# Side-chain chemistry at a nanobody interface with EthD

A protein surface that mixes greasy side chains with charges and exposed backbone poses a chemical problem: a binder must cover the nonpolar parts without stripping water from polar groups that it cannot pair. The site studied here, on the ethyl tert-butyl ether degradation protein EthD from Chloroflexota, was such a surface, formed mostly of helices and loops. All structures and binding effects described below were predicted by computation, and none was measured.

Target sequence: MAKMRILNIVGTDCPENEAKFDKWYNEVHIPLLFKYKGLKKVTRYRLMTASQGQGAKFLAIYEYDDKAAMDAFPNSPEFKAAIDEMNGTWKDNMFQIIWAANYQPIKTWER

Starting nanobody sequence: EVQLVESGGGVVQPGGSLRLSCVASRIIFDVLTFAWYRQTPGNQRDWLATIRSSGRTKYADSVKGRFTVSRDNAKNTVYLQMNSLRPEDTALYYCRDEILAYWGQGTLVTVSS

Predicted starting complex, target first:
């Protein structure tokens, strides 16, 4: 049975400096966040197409085993360290957080 | 769990002022970005204003010059100062953590004669 997790999904864009954003996210941001043991998996995606409206250029899917792990993260030292670094690096020209949402699982189908 | 609690809503006459508060708990407040939204019945929530951890702010055109967002990190509180209120500003007002997408429960503002 596939493990069903709570998702925090974040859509982002950085048209003014996309290359810096993409590299920073992979090499700095996620490694800092991932020091929090309650964060079990992170997957990043690049937008291919959007059928309606403007989709976010990048998507990050953060996976937690349960709501307790997700709810505890914002008050953790790992979260603070990651957000402090983010605020420093992006002090003058913040990237855009287009949307964010939390989802609970319903069911998984696998082939 | 993270909690955001809005207060300060009420009834005010056109041209009046109100200050809304949003108190955050169980979150490291100082590093976060917060925003205010409002919602009228049958409509989506409209973004109004954002304040970064640095204090840098942004406003929707509909409220620019009338509304001011601020923060007091010692009190874990975000404020929305609303001046020159109009009947069209009547709505349920929400604060939101823009990093992890937590919402408050809302506080009602009614602008009427």
């Amino acid at each position: 049975m596939a493990k069903m997790r709570i998702l925090n999904i974040v859509g982002t864009d950085c048209p003014e400096n996309e290359a810096k954003f993409d590299k920073w996210y992979n090499e700095v941001h996620i490694p800092l966040l991932f020091k929090y043991k309650g964060l079990k998996k992170v997957t990043r995606y690049r937008l291919m197409t959007a059928s309606q409206g403007q989709g976010a250029k990048f998507l990050a899917i953060y996976e937690y085993d349960d709501k307790a792990a997700m709810d505890a993260f914002p008050n953790s030292p790992e979260f603070k360290a990651a957000i402090d670094e983010m605020n420093g690096t992006w002090k003058d020209n913040m990237f855009q957080i287009i949307w964010a949402a939390n989802y609970q699982p319903i069911k998984t189908w696998e082939r | 769990e993270v909690q955001l609690v809005e207060s300060g809503g009420g009834v005010v006459q056109p041209g009046g002022s109100l200050r809304l508060s949003c108190v955050a708990s169980r979150i490291i407040f100082d590093v976060l970005t917060f925003a205010w939204y409002r919602q009228t019945p049958g409509n989506q929530r409209d973004w109004l204003a954002t304040i970064r951890s640095s204090g840098r702010t942004k406003y929707a055109d509909s409220v620019k010059g009338r509304f001011t967002v601020s923060r007091d990190n010692a009190k874990n509180t975000v404020y929305l100062q609303m001046n020159s209120l109009r009947p069209e500003d009547t709505a349920l007002y929400y604060c939101r953590d823009e990093i992890l997408a937590y919402w408050g429960q809302g506080t009602l503002v009614t602008v009427s004669s």

Residues are numbered sequentially along each chain, without an antibody numbering scheme. In the starting model, the binder's CDR1 loop lay against target Pro74, Asn75, Phe79, Lys80, Ile83 and Asn87. CDR2 hydrogen-bonded to target Asn87 and the Trp90 backbone, while CDR3 touched target Pro74, Phe79, Met86 and Ala100. In the framework, binder Val2 met target Pro74, and binder Glu1 formed a salt bridge with target Lys67, close to the like-charged Asp71. Every substitution was made in the binder, and each mutant was built from and compared with the best design so far.

## Val31Ile + Leu32Ser + Arg56Lys

This mutant was predicted to impair binding. In CDR1, Ile31 kept the valine's contacts with target Lys80, Ile83 and Asn87, but Ser32 lost the leucine's packing against target Phe79. In CDR2, Lys56 gained a salt bridge to target Asp92. An exposed ion pair may have been poor compensation for uncovering an aromatic ring.

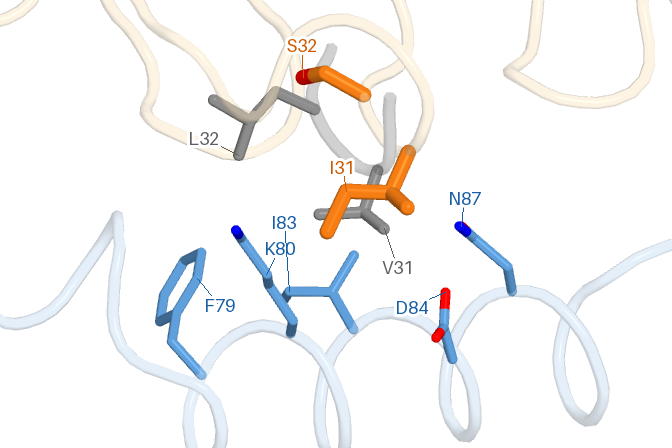
Val31Ile and Leu32Ser near target Phe79, Lys80, Ile83 and Asn87, with old side chains gray, new ones orange and target residues blue. The close-ups each come from a single predicted structure, whose polar contacts are dashed; the text goes by what most predictions agree on, which may be fewer bonds.

## Ile28Asn

Ile28Asn was predicted to improve binding and was carried forward. The CDR1 isoleucine had rested against target Asn75 and Lys80, with a main-chain hydrogen bond to Pro74. Asparagine kept these contacts, reached target Phe79, and added side-chain hydrogen bonds to the backbone of target Pro74 and Ser76. The gain probably came from pairing backbone groups that a hydrocarbon could only cover.

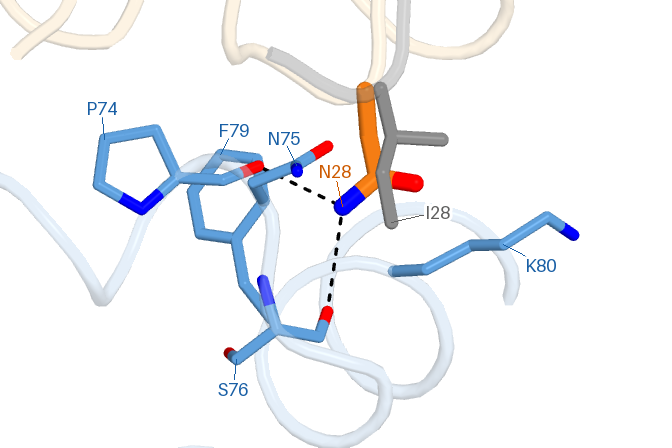
Ile28Asn beside target Pro74, Asn75, Ser76, Phe79 and Lys80.

## Asn28Ser + Asp30Glu + Ser53Ala

These substitutions were predicted to be harmless but no advance, and were not kept. Ser28 still bonded to the target Pro74 backbone, though no longer to Ser76. The longer Glu30 reached target Lys80, while Ala53 in CDR2 gave up the hydrogen bond to target Asn87. The losses were either minor or offset by the new contact.

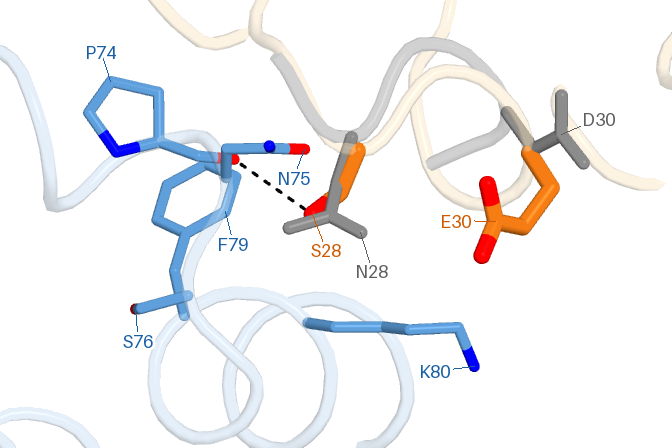
Asn28Ser and Asp30Glu near target Pro74, Ser76, Phe79 and Lys80.

## Val31Thr + Leu100Val + Ala101Tyr

A large loss of binding was predicted for this mutant. Thr31 lost the backbone hydrogen bond with target Asn87. In CDR3, the shorter Val100 touched target Pro74 but no longer Phe79, and Tyr101 met target Ala100 as the alanine had. Binder Val2 and Asn28 also lost their hold on target Pro74, suggesting a disturbance beyond the substituted positions.

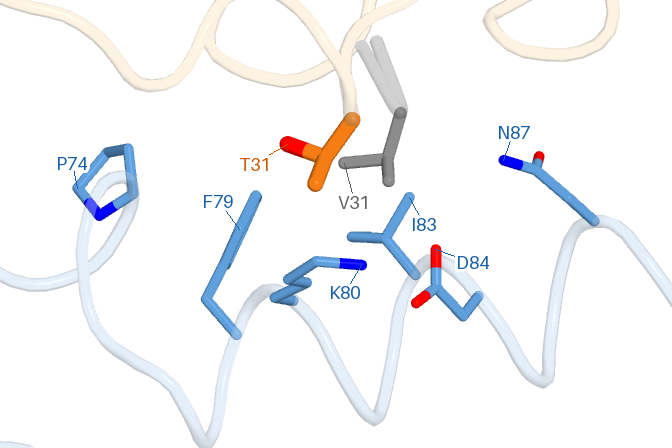
Val31Thr near target Lys80, Ile83 and Asn87.

## Ile27Val + Asn28Phe + Leu100Arg

Together, these changes were predicted to diminish binding sharply. Val27 in CDR1 moved from target Pro74 to Asn75, and Phe28, whose ring cannot donate a conventional hydrogen bond, lost the bonds to the target backbone. Arg100 still lay against target Pro74 and Phe79 and bonded to Asn75, but brought a charge to a nonpolar patch. The binder's Glu1 salt bridge and Val2 contact also disappeared.

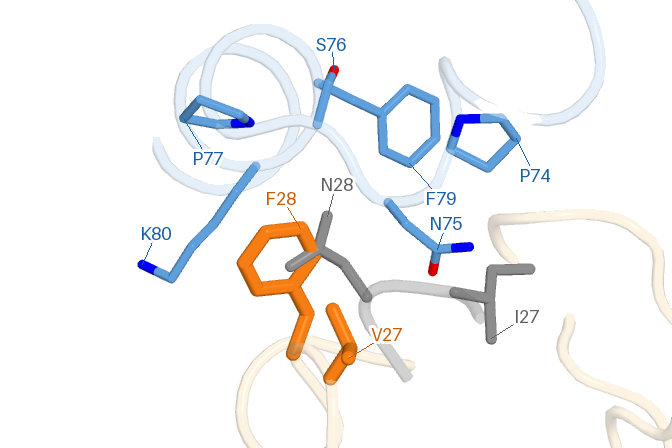
Asn28Phe and Ile27Val near target Pro74, Asn75, Ser76 and Lys80.

## Arg26Glu + Ala101Gly + Tyr102His

This combination was predicted to be helpful and became the best design so far. Glu26 in CDR1 only grazed target Pro74 and Asn75, as the arginine had. In CDR3, Gly101 gave up the contact with target Ala100, and His102 lost the tyrosine's faint contact with target Asp71 and Pro74. The contacts did not explain the improvement.

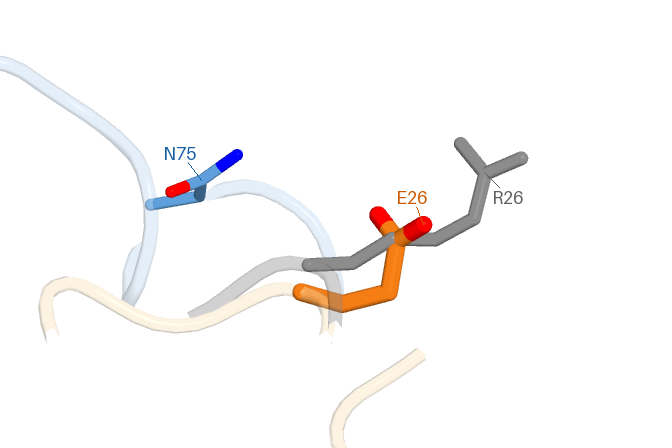
Arg26Glu beside target Asn75.

## Glu26Arg + Asn28Ser + Leu32Ile

The mutant was predicted to boost binding and was carried forward, along with the inherited Gly101 and His102. The restored Arg26 remained at the margin of the interface. Ser28 kept both the main-chain and side-chain hydrogen bonds to target Pro74, while losing contact with Asn75 and Ser76. Ile32 packed against target Phe79 as leucine had, and binder Val31 newly reached target Asp84. CDR1 may have settled more snugly, but no single substitution could be credited.

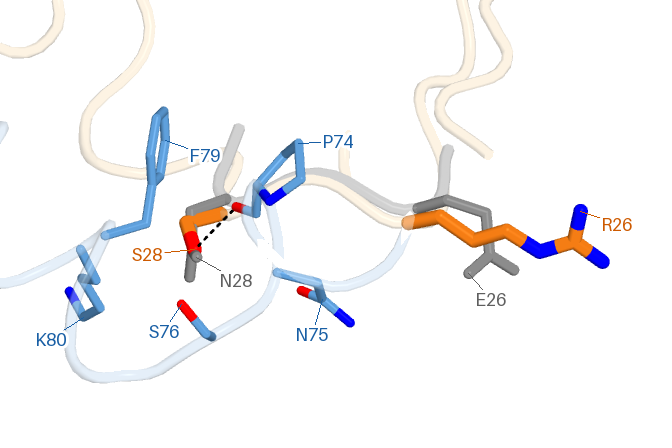
Asn28Ser and Glu26Arg near target Pro74, Asn75, Ser76 and Lys80.

## Ser53Gly

Glycine here was predicted to be harmful. The serine's hydrogen bond to target Asn87 vanished, and a new salt bridge between binder Arg56 and target Asp92 did not make up for the change. Because alanine had earlier been tolerated alongside other substitutions, the flexibility of glycine may have mattered as well as the missing hydroxyl.

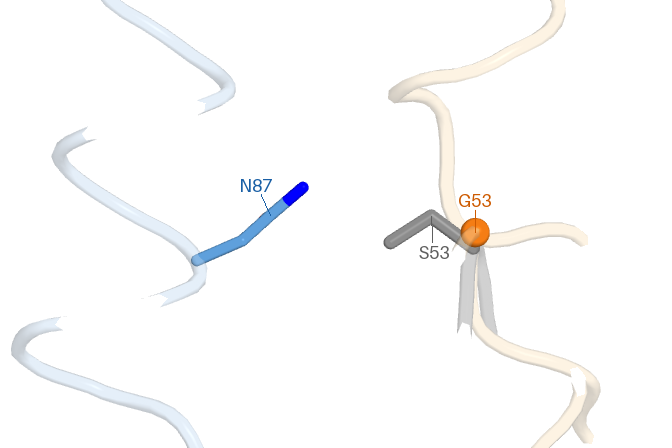
Ser53Gly beside target Asn87.

## Ser28Gly + Arg52Tyr + Ser53Thr

Binding was predicted to diminish in this mutant. Gly28 retained only its main-chain bond to target Pro74. In CDR2, Arg52 had by now been bonding to the target Lys91 backbone, whereas Tyr52 merely lay against Asp92, and Thr53 scarcely reached target Asn87. Each position thus lost a hydrogen bond, a plausible cost even though binder Arg56 again paired with target Asp92.

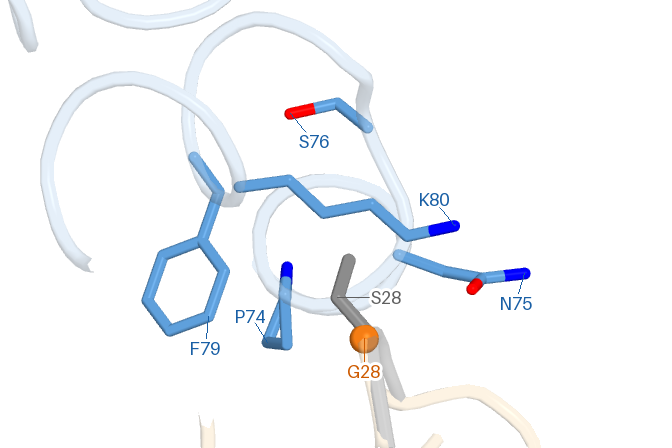
Ser28Gly near target Pro74, Ser76 and Lys80.

## Leu100Phe

Leu100Phe was predicted to impair binding severely. The ring kept the leucine's contacts with target Pro74 and Phe79 and reached target Phe73, and the residue gained a backbone hydrogen bond with target Asn102. However, the nanobody shifted on the surface, and its Glu1 lost the salt bridge to target Lys67. The ring was probably too bulky for the original arrangement, so that additional contacts came at the expense of overall fit.

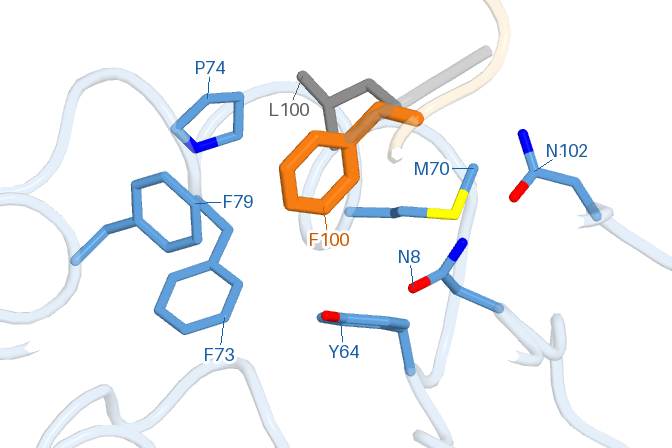
Leu100Phe near target Phe73, Pro74, Phe79 and Asn102, with the old binder laid onto the new pose.

## Ser28Arg + Ile32Glu + Ser53Ala

These substitutions were predicted to be very harmful. Arg28 kept the main-chain bond to target Pro74, and its side chain bonded to the backbone of Asn75 and Ser76 instead. Glu32 hardly reached target Phe79, Ala53 lost the bond to target Asn87, and binder Val31 withdrew from target Asp84. Replacing hydrocarbon with a carboxylate beside the aromatic ring was a likely contributor.

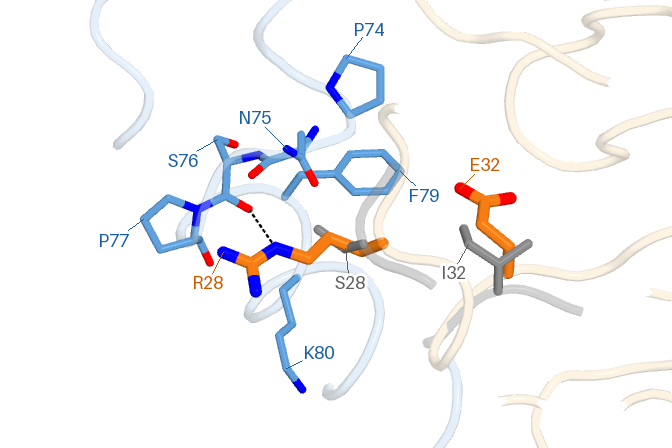
Ser28Arg and Ile32Glu near target Pro74, Asn75, Ser76 and Phe79.

## Arg26Thr

This single substitution was predicted to diminish binding greatly. Where arginine had only brushed the target, threonine hydrogen-bonded to target Asn75. Binder Ile27 moved toward that asparagine, both it and Val2 left target Pro74, and binder Glu1 traded its salt bridge for a main-chain bond to target Asp71. Since glutamate had been accommodated earlier, the lost positive charge was a less likely cause than a rearrangement that uncovered the proline.

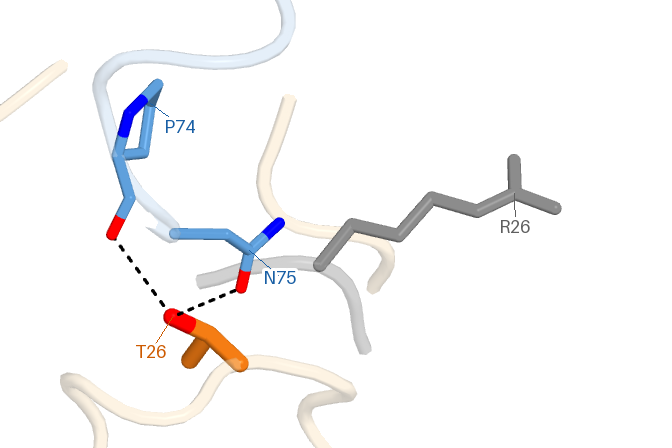
Arg26Thr beside target Pro74 and Asn75.

## Ile32Asn

The prediction for Ile32Asn was a large impairment of binding. Asparagine made no lasting contact where isoleucine had packed against target Phe79, and binder Ile27 also lost target Pro74. With the position changed alone, the result supported a need for hydrocarbon against the ring, consistent with the earlier mutants containing Ser32 and Glu32.

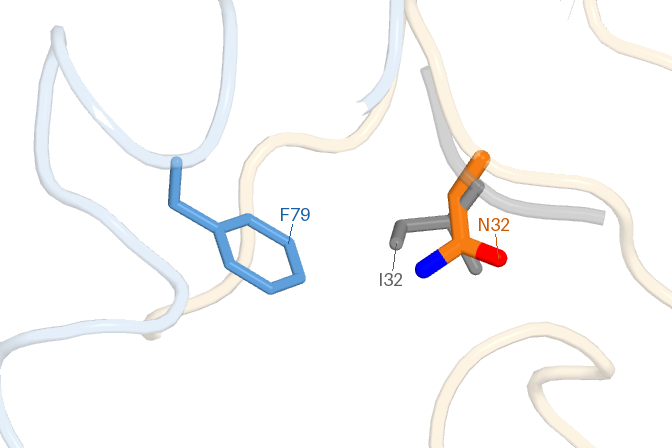
Ile32Asn beside target Phe79.

## Ile27Asp + Arg52Lys + Ser53Leu

This mutant was predicted to impair binding greatly, and no reliable placement on the target emerged. Aspartate put a charge where Ile27 had covered target Pro74. Lysine lacked the guanidinium that had bonded to the target Lys91 backbone, and leucine could not reproduce the serine's bond to target Asn87. Any of these could have contributed.

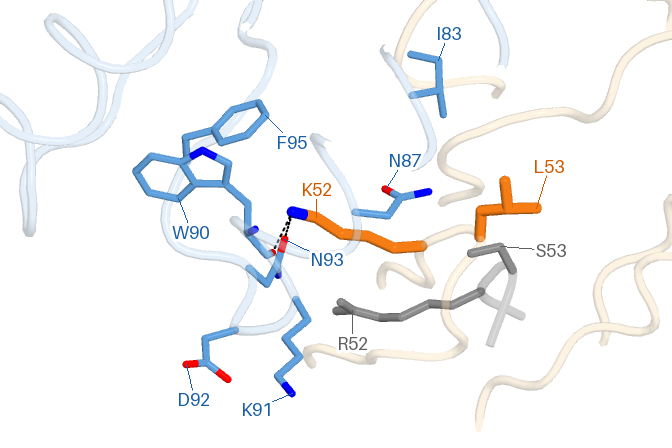
Arg52Lys and Ser53Leu near target Asn87, Trp90, Lys91 and Asp92.

## Ile32Thr + Ile99Val + Leu100Ile

The three changes were predicted to be strongly harmful, leaving the binding mode uncertain. Previously, Ile32 had touched target Phe79, Ile99 in CDR3 had covered target Ile83 and Met86, and Leu100 had spanned target Pro74 and Phe79. The substitutions shortened the first two side chains and moved the branch of the third. Though chemically modest, they probably degraded the fit across the nonpolar patch.

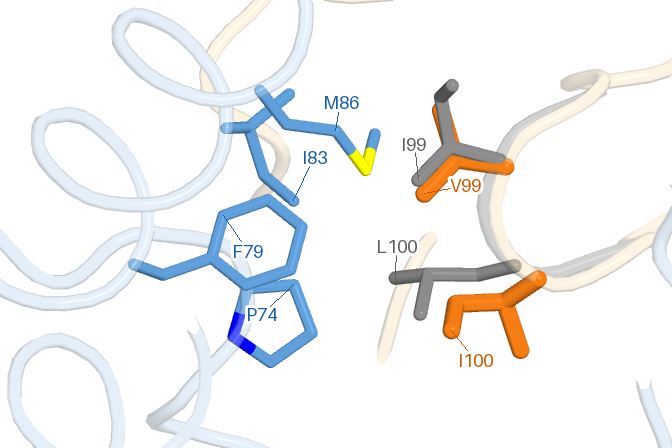
Leu100Ile and Ile99Val near target Pro74, Phe79, Ile83 and Met86, with the mutant laid onto the earlier design's pose.

## Ser28Asn + Arg52Asn + Leu100Ile

Binding was predicted to diminish steeply, and the complex could not be modelled with confidence. Asparagine had already served well at position 28, so suspicion fell mainly on the other substitutions. Asn52 may have been too short to reach the target Lys91 backbone, and Ile100 may have fitted target Pro74 and Phe79 less well than leucine.

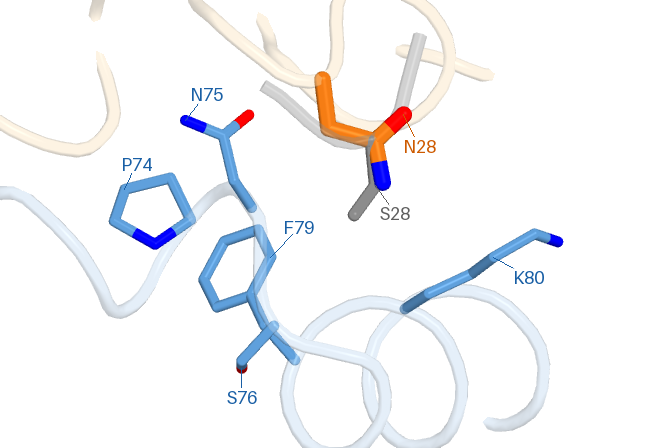
Ser28Asn near target Pro74, Asn75, Ser76 and Lys80.

## Arg26Thr + Ile32Ala + Arg52Ser

This combination was predicted to do great harm and yielded no dependable model of the complex. Thr26 had already been unfavorable alone. In addition, Ala32 removed most of the hydrocarbon that had met target Phe79, and Ser52 lacked the reach that had let arginine bond to target Lys91.

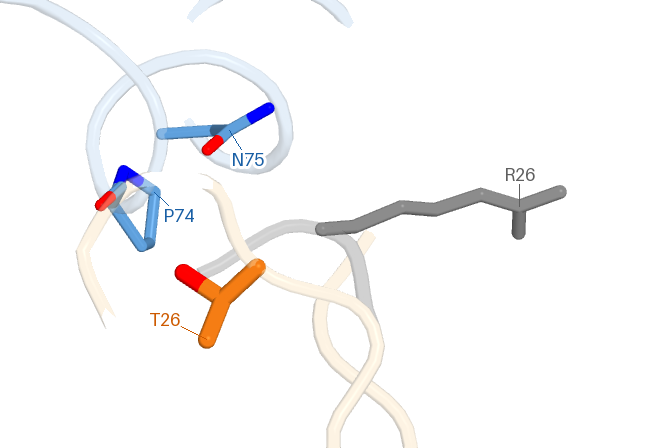
Arg26Thr beside target Pro74 and Asn75, with the mutant laid onto the earlier design's pose.

## Arg26Lys + Ile27Glu + Leu100Arg

A severe impairment of binding was predicted. Lys26 made no persistent contact, and Glu27 lay against target Asn75 instead of Pro74. Arg100 kept target Pro74 but abandoned Phe79, bonding to the backbone of target Asp71. The nanobody shifted and lost its Glu1 salt bridge, plausibly because charged side chains had replaced nonpolar ones around the proline.

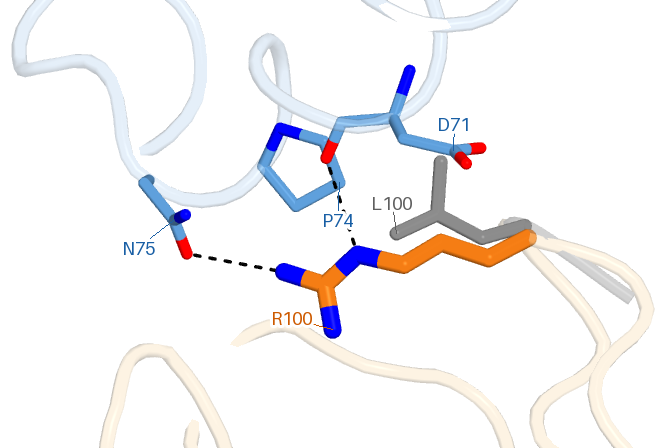
Leu100Arg near target Asp71, Pro74 and Asn75, with the old binder laid onto the new pose.

## Val31Asn + Arg52Thr + Arg56Glu

These substitutions were predicted to impair binding heavily, and the nanobody's position was left unresolved. Asn31 replaced a valine that had packed against target Lys80, Ile83 and Asp84, and Thr52 removed the arginine that had bonded to the target Lys91 backbone. Glu56 placed a negative charge near target Asp92, where repulsion may have added to the damage.

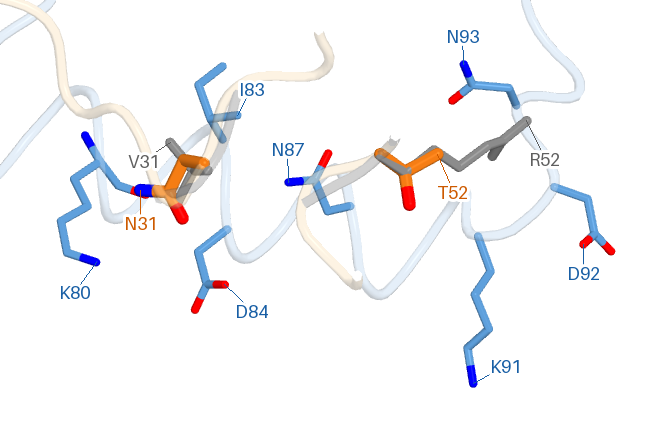
Val31Asn and Arg52Thr near target Lys80, Ile83, Asn87 and Lys91, with the mutant laid onto the earlier design's pose.

## The resulting design

The best design overall came from Glu26Arg + Asn28Ser + Leu32Ile and differed from the start by Ile28Ser + Leu32Ile + Ala101Gly + Tyr102His. It was predicted to bind far better than the starting nanobody, with a confidently modelled interface.

Final nanobody sequence: EVQLVESGGGVVQPGGSLRLSCVASRISFDVITFAWYRQTPGNQRDWLATIRSSGRTKYADSVKGRFTVSRDNAKNTVYLQMNSLRPEDTALYYCRDEILGHWGQGTLVTVSS

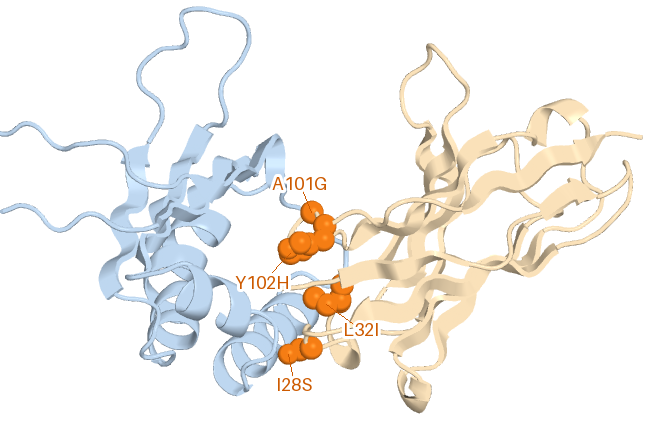
The whole final complex, with the target pale blue, the binder pale orange and the side chains that differ from the start shown as orange spheres.

## What the target wants from a binder

The predictions favored closely fitted aliphatic side chains over target Pro74, Phe79, Ile83 and Met86, supplied by binder Val2, Ile27, Val31, Ile32, Ile99 and Leu100. The evidence was most direct at position 32, where isoleucine or leucine served and asparagine did not, and at position 100, where leucine was preferred to the bulkier phenylalanine.

Around this patch, the predictions favored a small hydrogen-bonding side chain at binder position 28, serine or asparagine, to pair with the target backbone at Pro74. Binder Ser53 bonded to target Asn87 and was preferable to glycine. The best design also kept Arg52 against the target Lys91 backbone and Glu1 paired with target Lys67, although neither was tested alone. Gly101 and His102 accompanied an improvement without making steady contacts.

The models argued against polar or charged replacements on the nonpolar patch, changes to the size or branching of Leu100, and threonine at binder position 26. New hydrogen bonds and salt bridges were not enough to improve predicted binding when they came with lost packing against target Pro74 or Phe79.